Nanobody designs against a DUF6455 family protein

The target is a DUF6455 family protein from Paracoccaceae, possibly just one domain of it.

Target: MIGLTRLDRHATLVGRMAETTGIDMADALVTGRLSGPSLRGAVLRCCGCDKAEACQGWLDAQERGRQERQAGAAPATAPDYCRNRDLMARLRP

Starting nanobody, numbered sequentially along the chain: QVQLVESGGGLVQAGGSLRLSCAASGFIFILNAMYWYRQAPGKEREWVAAILILFDITEYADSVKGRFTISRDNAKNTVYLQMNSLKPEDTAVYYCYVPLYGDYWGQGTQVTVSA

The two are predicted to dock like this:
Amino acid sequence: MIGLTRLDRHATLVGRMAETTGIDMADALVTGRLSGPSLRGAVLRCCGCDKAEACQGWLDAQERGRQERQAGAAPATAPDYCRNRDLMARLRP
Amino acid sequence: QVQLVESGGGLVQAGGSLRLSCAASGFIFILNAMYWYRQAPGKEREWVAAILILFDITEYADSVKGRFTISRDNAKNTVYLQMNSLKPEDTAVYYCYVPLYGDYWGQGTQVTVSA
Repeated sequence: MIGLTRLDRHATLVGRMAETTGIDMADALVTGRLSGPSLRGAVLRCCGCDKAEACQGWLDAQERGRQERQAGAAPATAPDYCRNRDLMARLRP
Repeated sequence: QVQLVESGGGLVQAGGSLRLSCAASGFIFILNAMYWYRQAPGKEREWVAAILILFDITEYADSVKGRFTISRDNAKNTVYLQMNSLKPEDTAVYYCYVPLYGDYWGQGTQVTVSA
């Protein structure tokens, strides 16, 4: 069953991508800039991505680099392969 | 600062119903799976039900299928366990759980089903 585990993994990747690219997802949800249906769509698009391992590696590297950079540096831009690249760009403040 | 607080436990006769609540805070509720577990005296903690909150996708242990329903209220950051057709063997402390860093558990709520 494509079940809870696969969807949960990709919901986590979507959340990590949002954080890494400078999006406050909690605020976007509360203010209505990101709807429940749109977030479900983002997770399903992520499930269709065949680059989950590359995505995890990129996210890990961005987190490591962020810990080494001073505050105020511009957030990363989502990789070209990310199916949610445009969504992340639209949600940036 | 993750907090999970269960409520709704109590004493009920066999065949009765109870609804448990788990109020959650300290994390983005909608992006997580949350779980109900239970532990009877002298037994190991066992999984009961799971929900992937964003999708309202649910899974159940075989022993409770058809009798228990897990659900959520996104506005209240709360997960529920509706327990129907209760049996004495459902007697346990019920815990909610979220598998974030650190594996966060609630304090538990006692459910006692009398014959």

All structures and outcomes here are computed predictions, and none has been confirmed by experiment.

1. L54M and F55Y change neighbors in the binder's CDR2. Leu54 rests on target Leu39, Arg40 and Val43, and Phe55 on Leu7, Arg40, Val43 and Leu44. The design is predicted to engage the target less strongly than its parent, the starting nanobody. It docks differently, with Met54 on target Ala11, and Tyr55 against Gly15, Met25 and Leu39, hydrogen bonding to the backbone of Ala11 and Gly15. Those bonds apparently do not repay the lost packing.

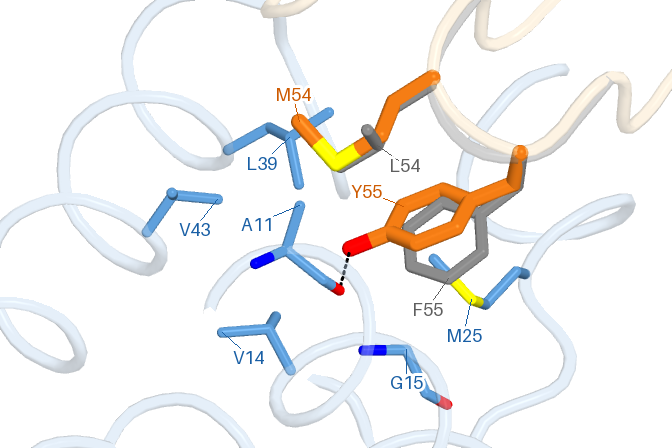
L54M and F55Y near target Ala11, Gly15, Met25 and Leu39, with the old binder laid onto the new pose (old side chains gray, new orange, target blue). Only one of the repeated predictions is pictured each time, with dashes for its possible hydrogen bonds; the description keeps to bonds found in a majority of the models.

2. I57D replaces a CDR2 isoleucine that grazes target Leu4 and Leu7. The prediction is a large setback, with no reliable docking. A carboxylate is probably costly to desolvate beside those leucines.

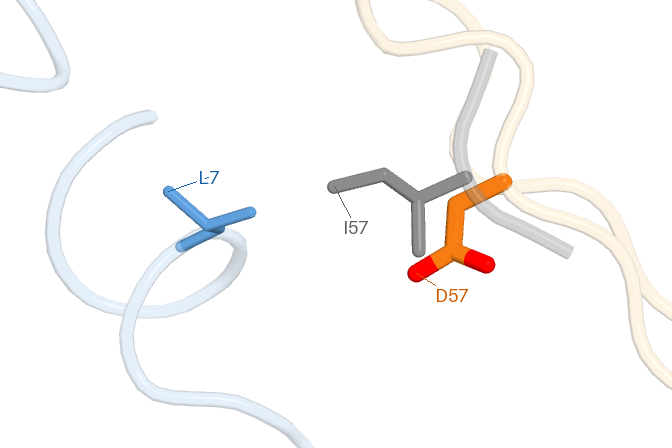
I57D beside target Leu7.

3. N32K alters a CDR1 residue that brushes target Asp8, while L54E replaces the leucine on target Leu39, Arg40 and Val43. With both included, the binder is expected to fall far short of the parent, and its placement is uncertain. Charge pairing with Asp8 and Arg40 looks possible on paper, but losing the leucine's packing may matter more.

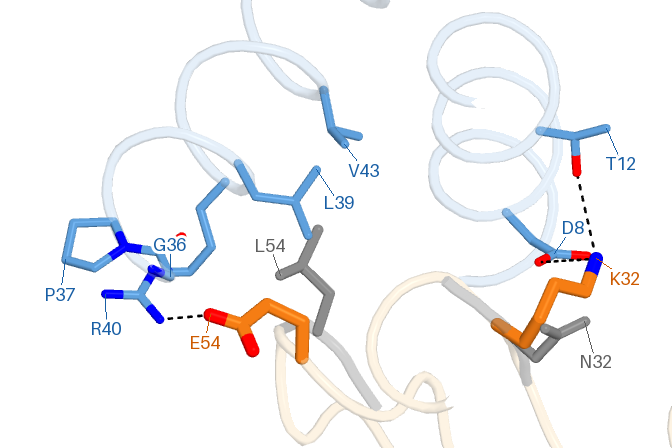
N32K and L54E with target Asp8, Leu39, Arg40 and Val43.

4. I51D changes a CDR2 residue in marginal contact with target Leu4. This design's predicted binding is much worse, with no dependable pose. So slight a contact hardly explains that. This isoleucine usually faces a nanobody's core, so a charge could unsettle the loop.

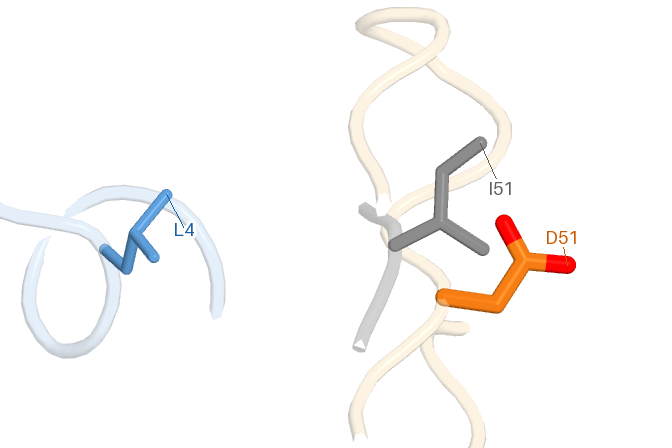
I51D near target Leu4.

5. L31D removes a CDR1 leucine lying on target Ala11, Met25 and Leu39, and F55V shrinks the side chain on Leu7, Arg40, Val43 and Leu44. The result is a far weaker predicted binder than the parent, and no convincing complex forms. Either the charge on a nonpolar patch or the missing ring could be responsible.

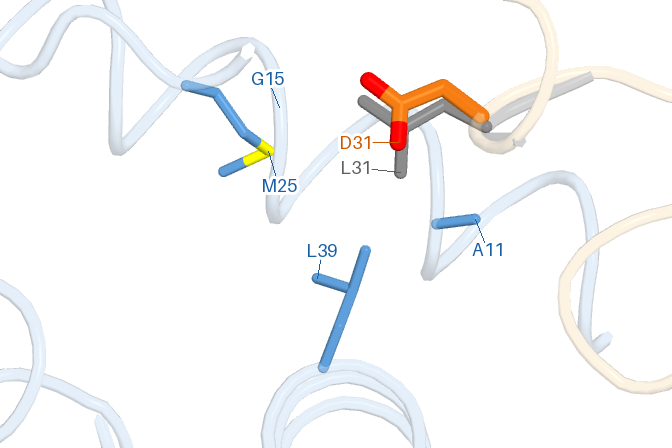
L31D near target Ala11, Met25 and Leu39, with the variant laid onto the parent's pose.

6. A33M enlarges a CDR1 alanine that just reaches target Leu4 and Asp8, and L52V shortens a CDR2 leucine seated on Leu4, Leu7 and Asp8. Modelled engagement is weaker than the parent's. Met33 packs on target Leu4 and Asp8, but Val52 keeps only Leu4 and Leu7, and the binder's Leu31 loses target Ala11. The gain at 33 seems not to cover those losses.

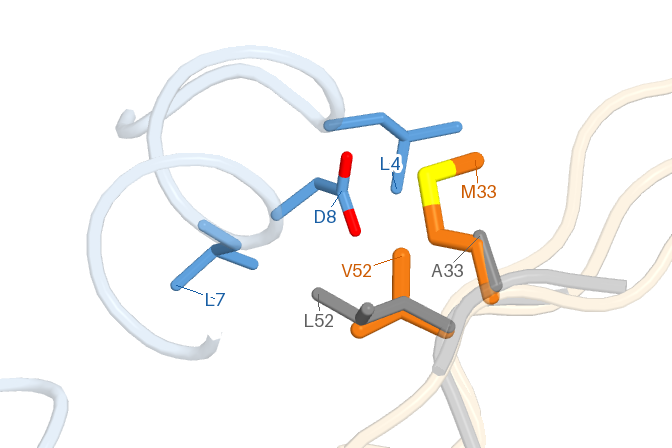
A33M and L52V with target Leu4, Leu7 and Asp8.

7. L52W and L54F put rings in place of the binder leucines on target Leu4, Leu7 and Asp8 and on Leu39, Arg40 and Val43, respectively. The pair is likely a major setback, and the binder finds no trustworthy position. Both replacements are hydrophobic, so bulk or shape is the probable difficulty.

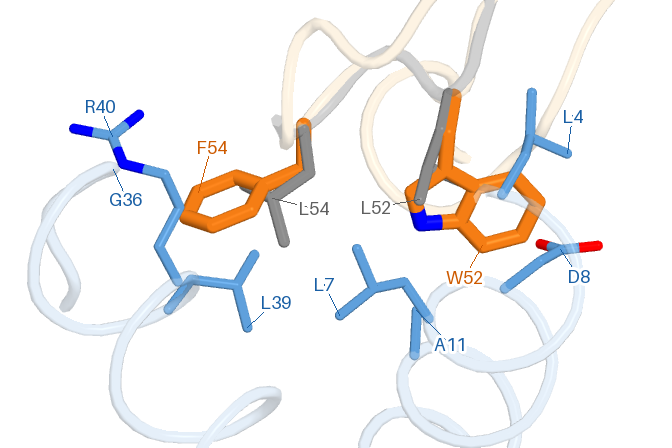
L52W and L54F near target Leu4, Leu7, Leu39 and Arg40, with the variant laid onto the parent's pose.

8. I28T changes a CDR1 residue skimming target Met25 and Ala26, and L52I swaps the leucine on Leu4, Leu7 and Asp8 for its isomer. Carrying these, the binder should badly underperform the parent in predicted binding. With no reliable pose to inspect, either threonine's polarity or isoleucine's branching near the backbone could be the cause.

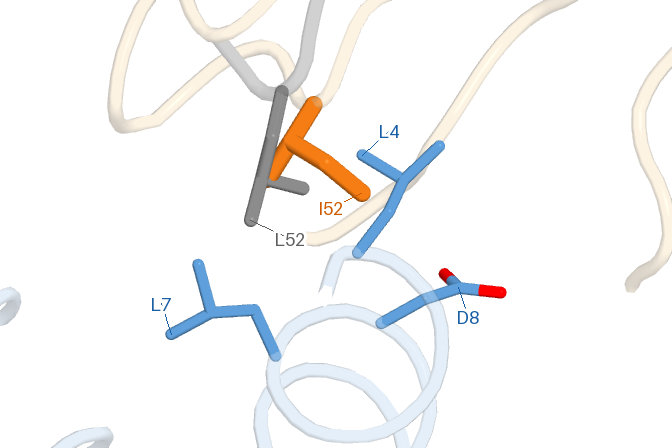
L52I with target Leu4, Leu7 and Asp8.

9. A33H and L52F introduce rings where the binder's Ala33 grazes target Leu4 and Asp8 and its Leu52 lies on Leu4, Leu7 and Asp8. This design is computed to bind worse. His33 packs against target Asp8 and hydrogen bonds to it, while Phe52 sits on Leu7 and Ala11. Neither covers Leu4, which may outweigh the new bond.

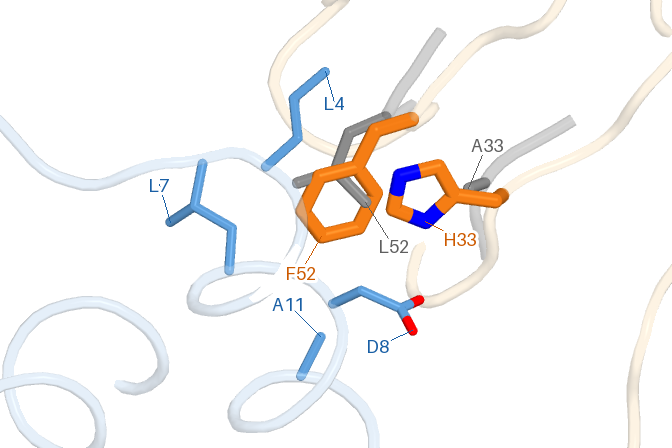
A33H and L52F with target Leu4, Leu7, Asp8 and Ala11.

10. A50K lengthens a CDR2 residue barely reaching target Leu4, and F55L replaces the ring on Leu7, Arg40, Val43 and Leu44. Predicted binding comes out much weaker than the parent's, without a credible pose. Leucine may underfill the ring's site, though a lysine beside target Leu4 could also hurt.

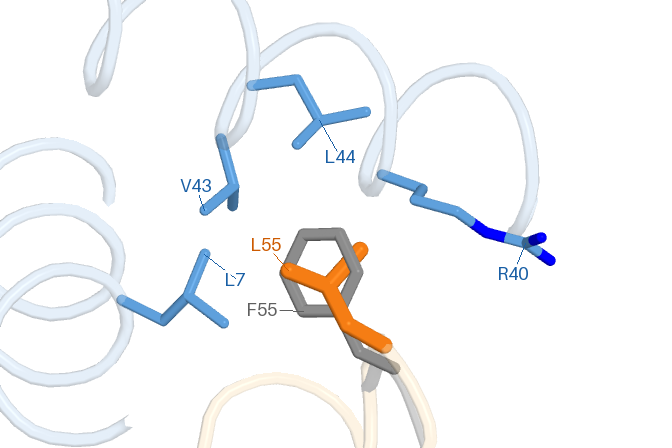
F55L with target Leu7, Arg40, Val43 and Leu44.

11. I28L and A33V modify light CDR1 contacts, Ile28 with target Met25 and Ala26, and Ala33 with Leu4 and Asp8. The design is predicted to engage more strongly and becomes the parent. Leu28 and Val33 now pack properly against those same residues. Both plausibly close small gaps, although their contributions cannot be separated.

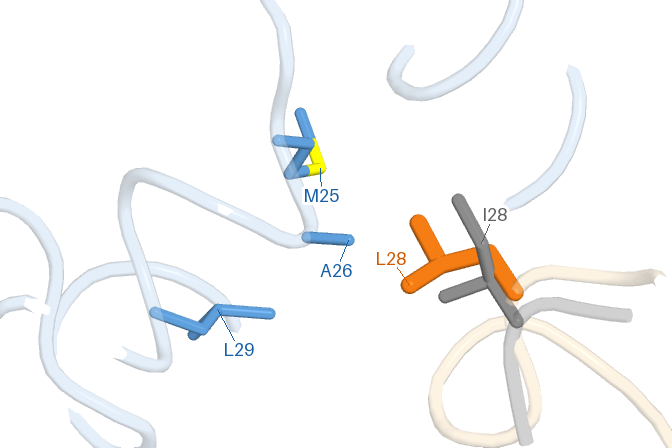
I28L with target Met25, Ala26 and Leu29.

12. L52D and L54Y replace the binder leucines on target Leu4, Leu7 and Asp8 and on Leu39, Arg40 and Val43. This is a large predicted setback, and docking becomes unreliable. Asp52 would face target Asp8 with like charge, and tyrosine may not fit at 54.

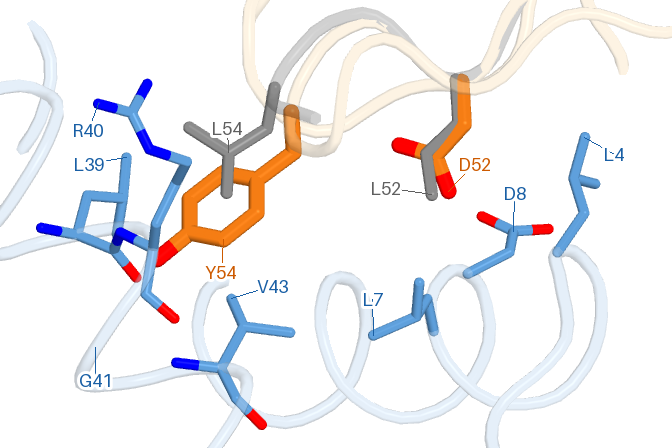
L52D and L54Y near target Leu7, Asp8, Arg40 and Val43, with the variant laid onto the parent's pose.

13. F55I, on its own, changes the binder's contact with target Leu7, Arg40, Val43 and Leu44. With it, the binder is expected to trail the parent by a wide margin, and no pose is dependable. Hydrophobicity alone is evidently insufficient here, probably because isoleucine lacks the ring's reach and flat face.

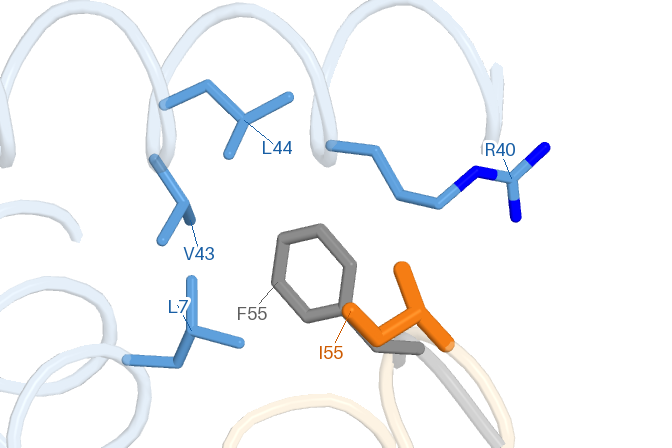
F55I near target Leu7, Arg40, Val43 and Leu44, with the variant laid onto the parent's pose.

14. V33S and L52R put polar groups where the binder's Val33 touches target Leu4 and Asp8 and its Leu52 touches Leu4, Leu7 and Asp8. Binding is predicted to be worse. Ser33 hydrogen bonds to target Asp8 and Arg52 forms a salt bridge with it, but the pose shifts and the binder's Glu59 loses its packing on Leu4. Satisfying the aspartate seems a poor trade for covering the leucines.

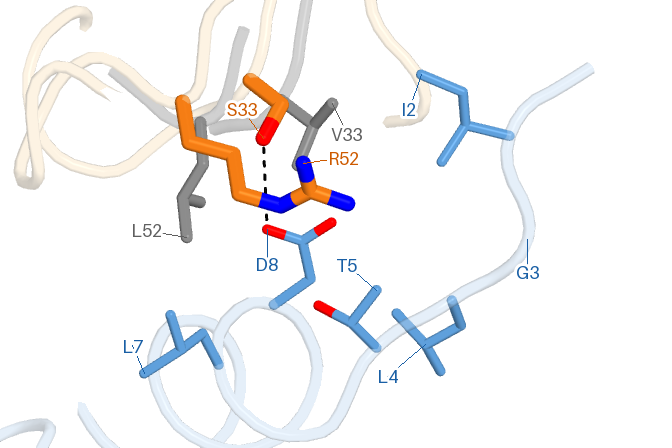
V33S and L52R with target Leu4, Leu7 and Asp8.

15. Y101R changes a CDR3 tyrosine with no consistent target contact. The design is a stronger predicted binder and becomes the parent. Arg101 forms a salt bridge with target Glu63, which presumably outweighs having the like-charged target Arg16 nearby.

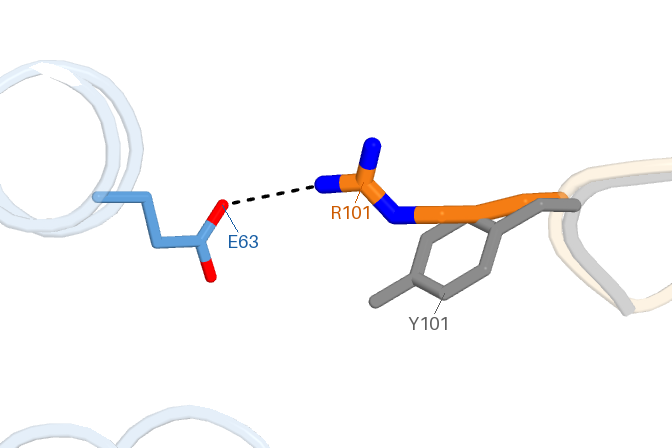
Y101R with target Glu63.

16. V33K replaces the binder valine on target Leu4 and Asp8, and I57R the isoleucine grazing Leu4 and Leu7. Modelled engagement is stronger than the parent's, and both mutations carry forward. Lys33 keeps the packing on target Leu4 and Asp8, while Arg57 lies on Leu4 and Leu7 and hydrogen bonds to the backbone of Ile2. Their long aliphatic stems can probably cover nonpolar surface while keeping the charges exposed, which aspartate at 57 could not. Neither mutation was tried alone.

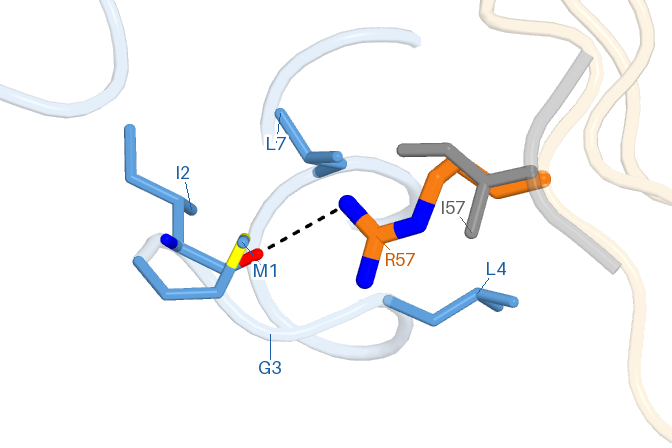
I57R with target Ile2, Leu4 and Leu7.

17. F55W enlarges the binder's ring on target Leu7, Arg40, Val43 and Leu44. It is likely a severe setback for binding, so the parent stands. Trp55 reaches the same residues, but the binder's Lys33 loses target Leu4 and its Leu54 loses Val43. The larger ring appears to prop the surfaces apart.

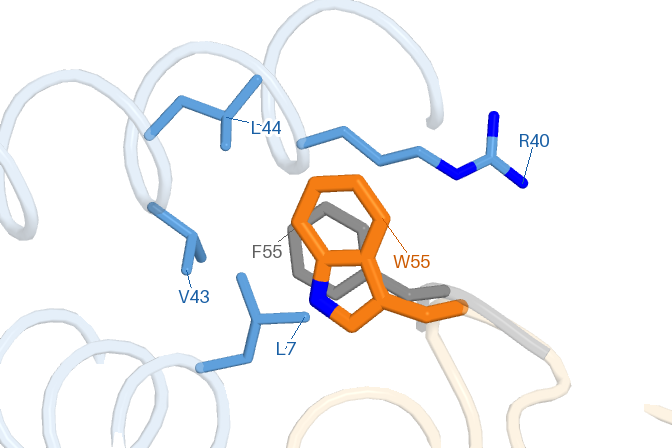
F55W with target Leu7, Arg40, Val43 and Leu44.

Design 16 is the best overall, differing from the start by I28L, A33K, I57R and Y101R. Its interface is confidently modelled and its predicted binding is far better than the starting nanobody's.

Final sequence: QVQLVESGGGLVQAGGSLRLSCAASGFLFILNKMYWYRQAPGKEREWVAAILILFDRTEYADSVKGRFTISRDNAKNTVYLQMNSLKPEDTAVYYCYVPLRGDYWGQGTQVTVSA

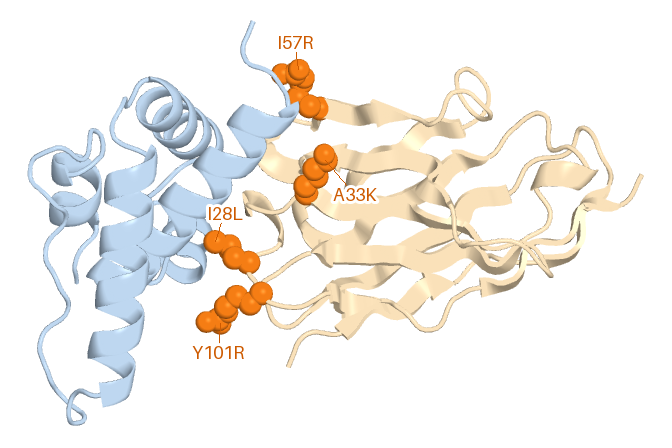
The final complex, with the target pale blue, the binder pale orange and side chains that differ from the start as orange spheres.

The predictions favor closely fitted hydrophobic side chains from CDR1 and CDR2 against the target's helices. Phenylalanine at binder position 55, on target Leu7, Arg40, Val43 and Leu44, is the clearest preference, since isoleucine and tryptophan each cost heavily on their own. Leucine is favored at 31 (on target Ala11, Met25 and Leu39), 52 (on Leu4, Leu7 and Asp8) and 54 (on Leu39, Arg40 and Val43), though these positions were only ever changed alongside another.

Around that center, the predictions favor side chains that add contact without displacing it: Leu28 on target Met25 and Ala26, valine or lysine at 33 on Leu4 and Asp8, and Arg57 reaching across Leu4 and Leu7 to the Ile2 backbone, with the binder's Glu59 also on Leu4. Arginine at 101 helps, though its salt bridge to target Glu63 is not among the final model's steady contacts. The predictions argue against aspartate at 51 or 57, against resizing the central side chains, and against gaining a hydrogen bond or salt bridge at the expense of hydrophobic packing.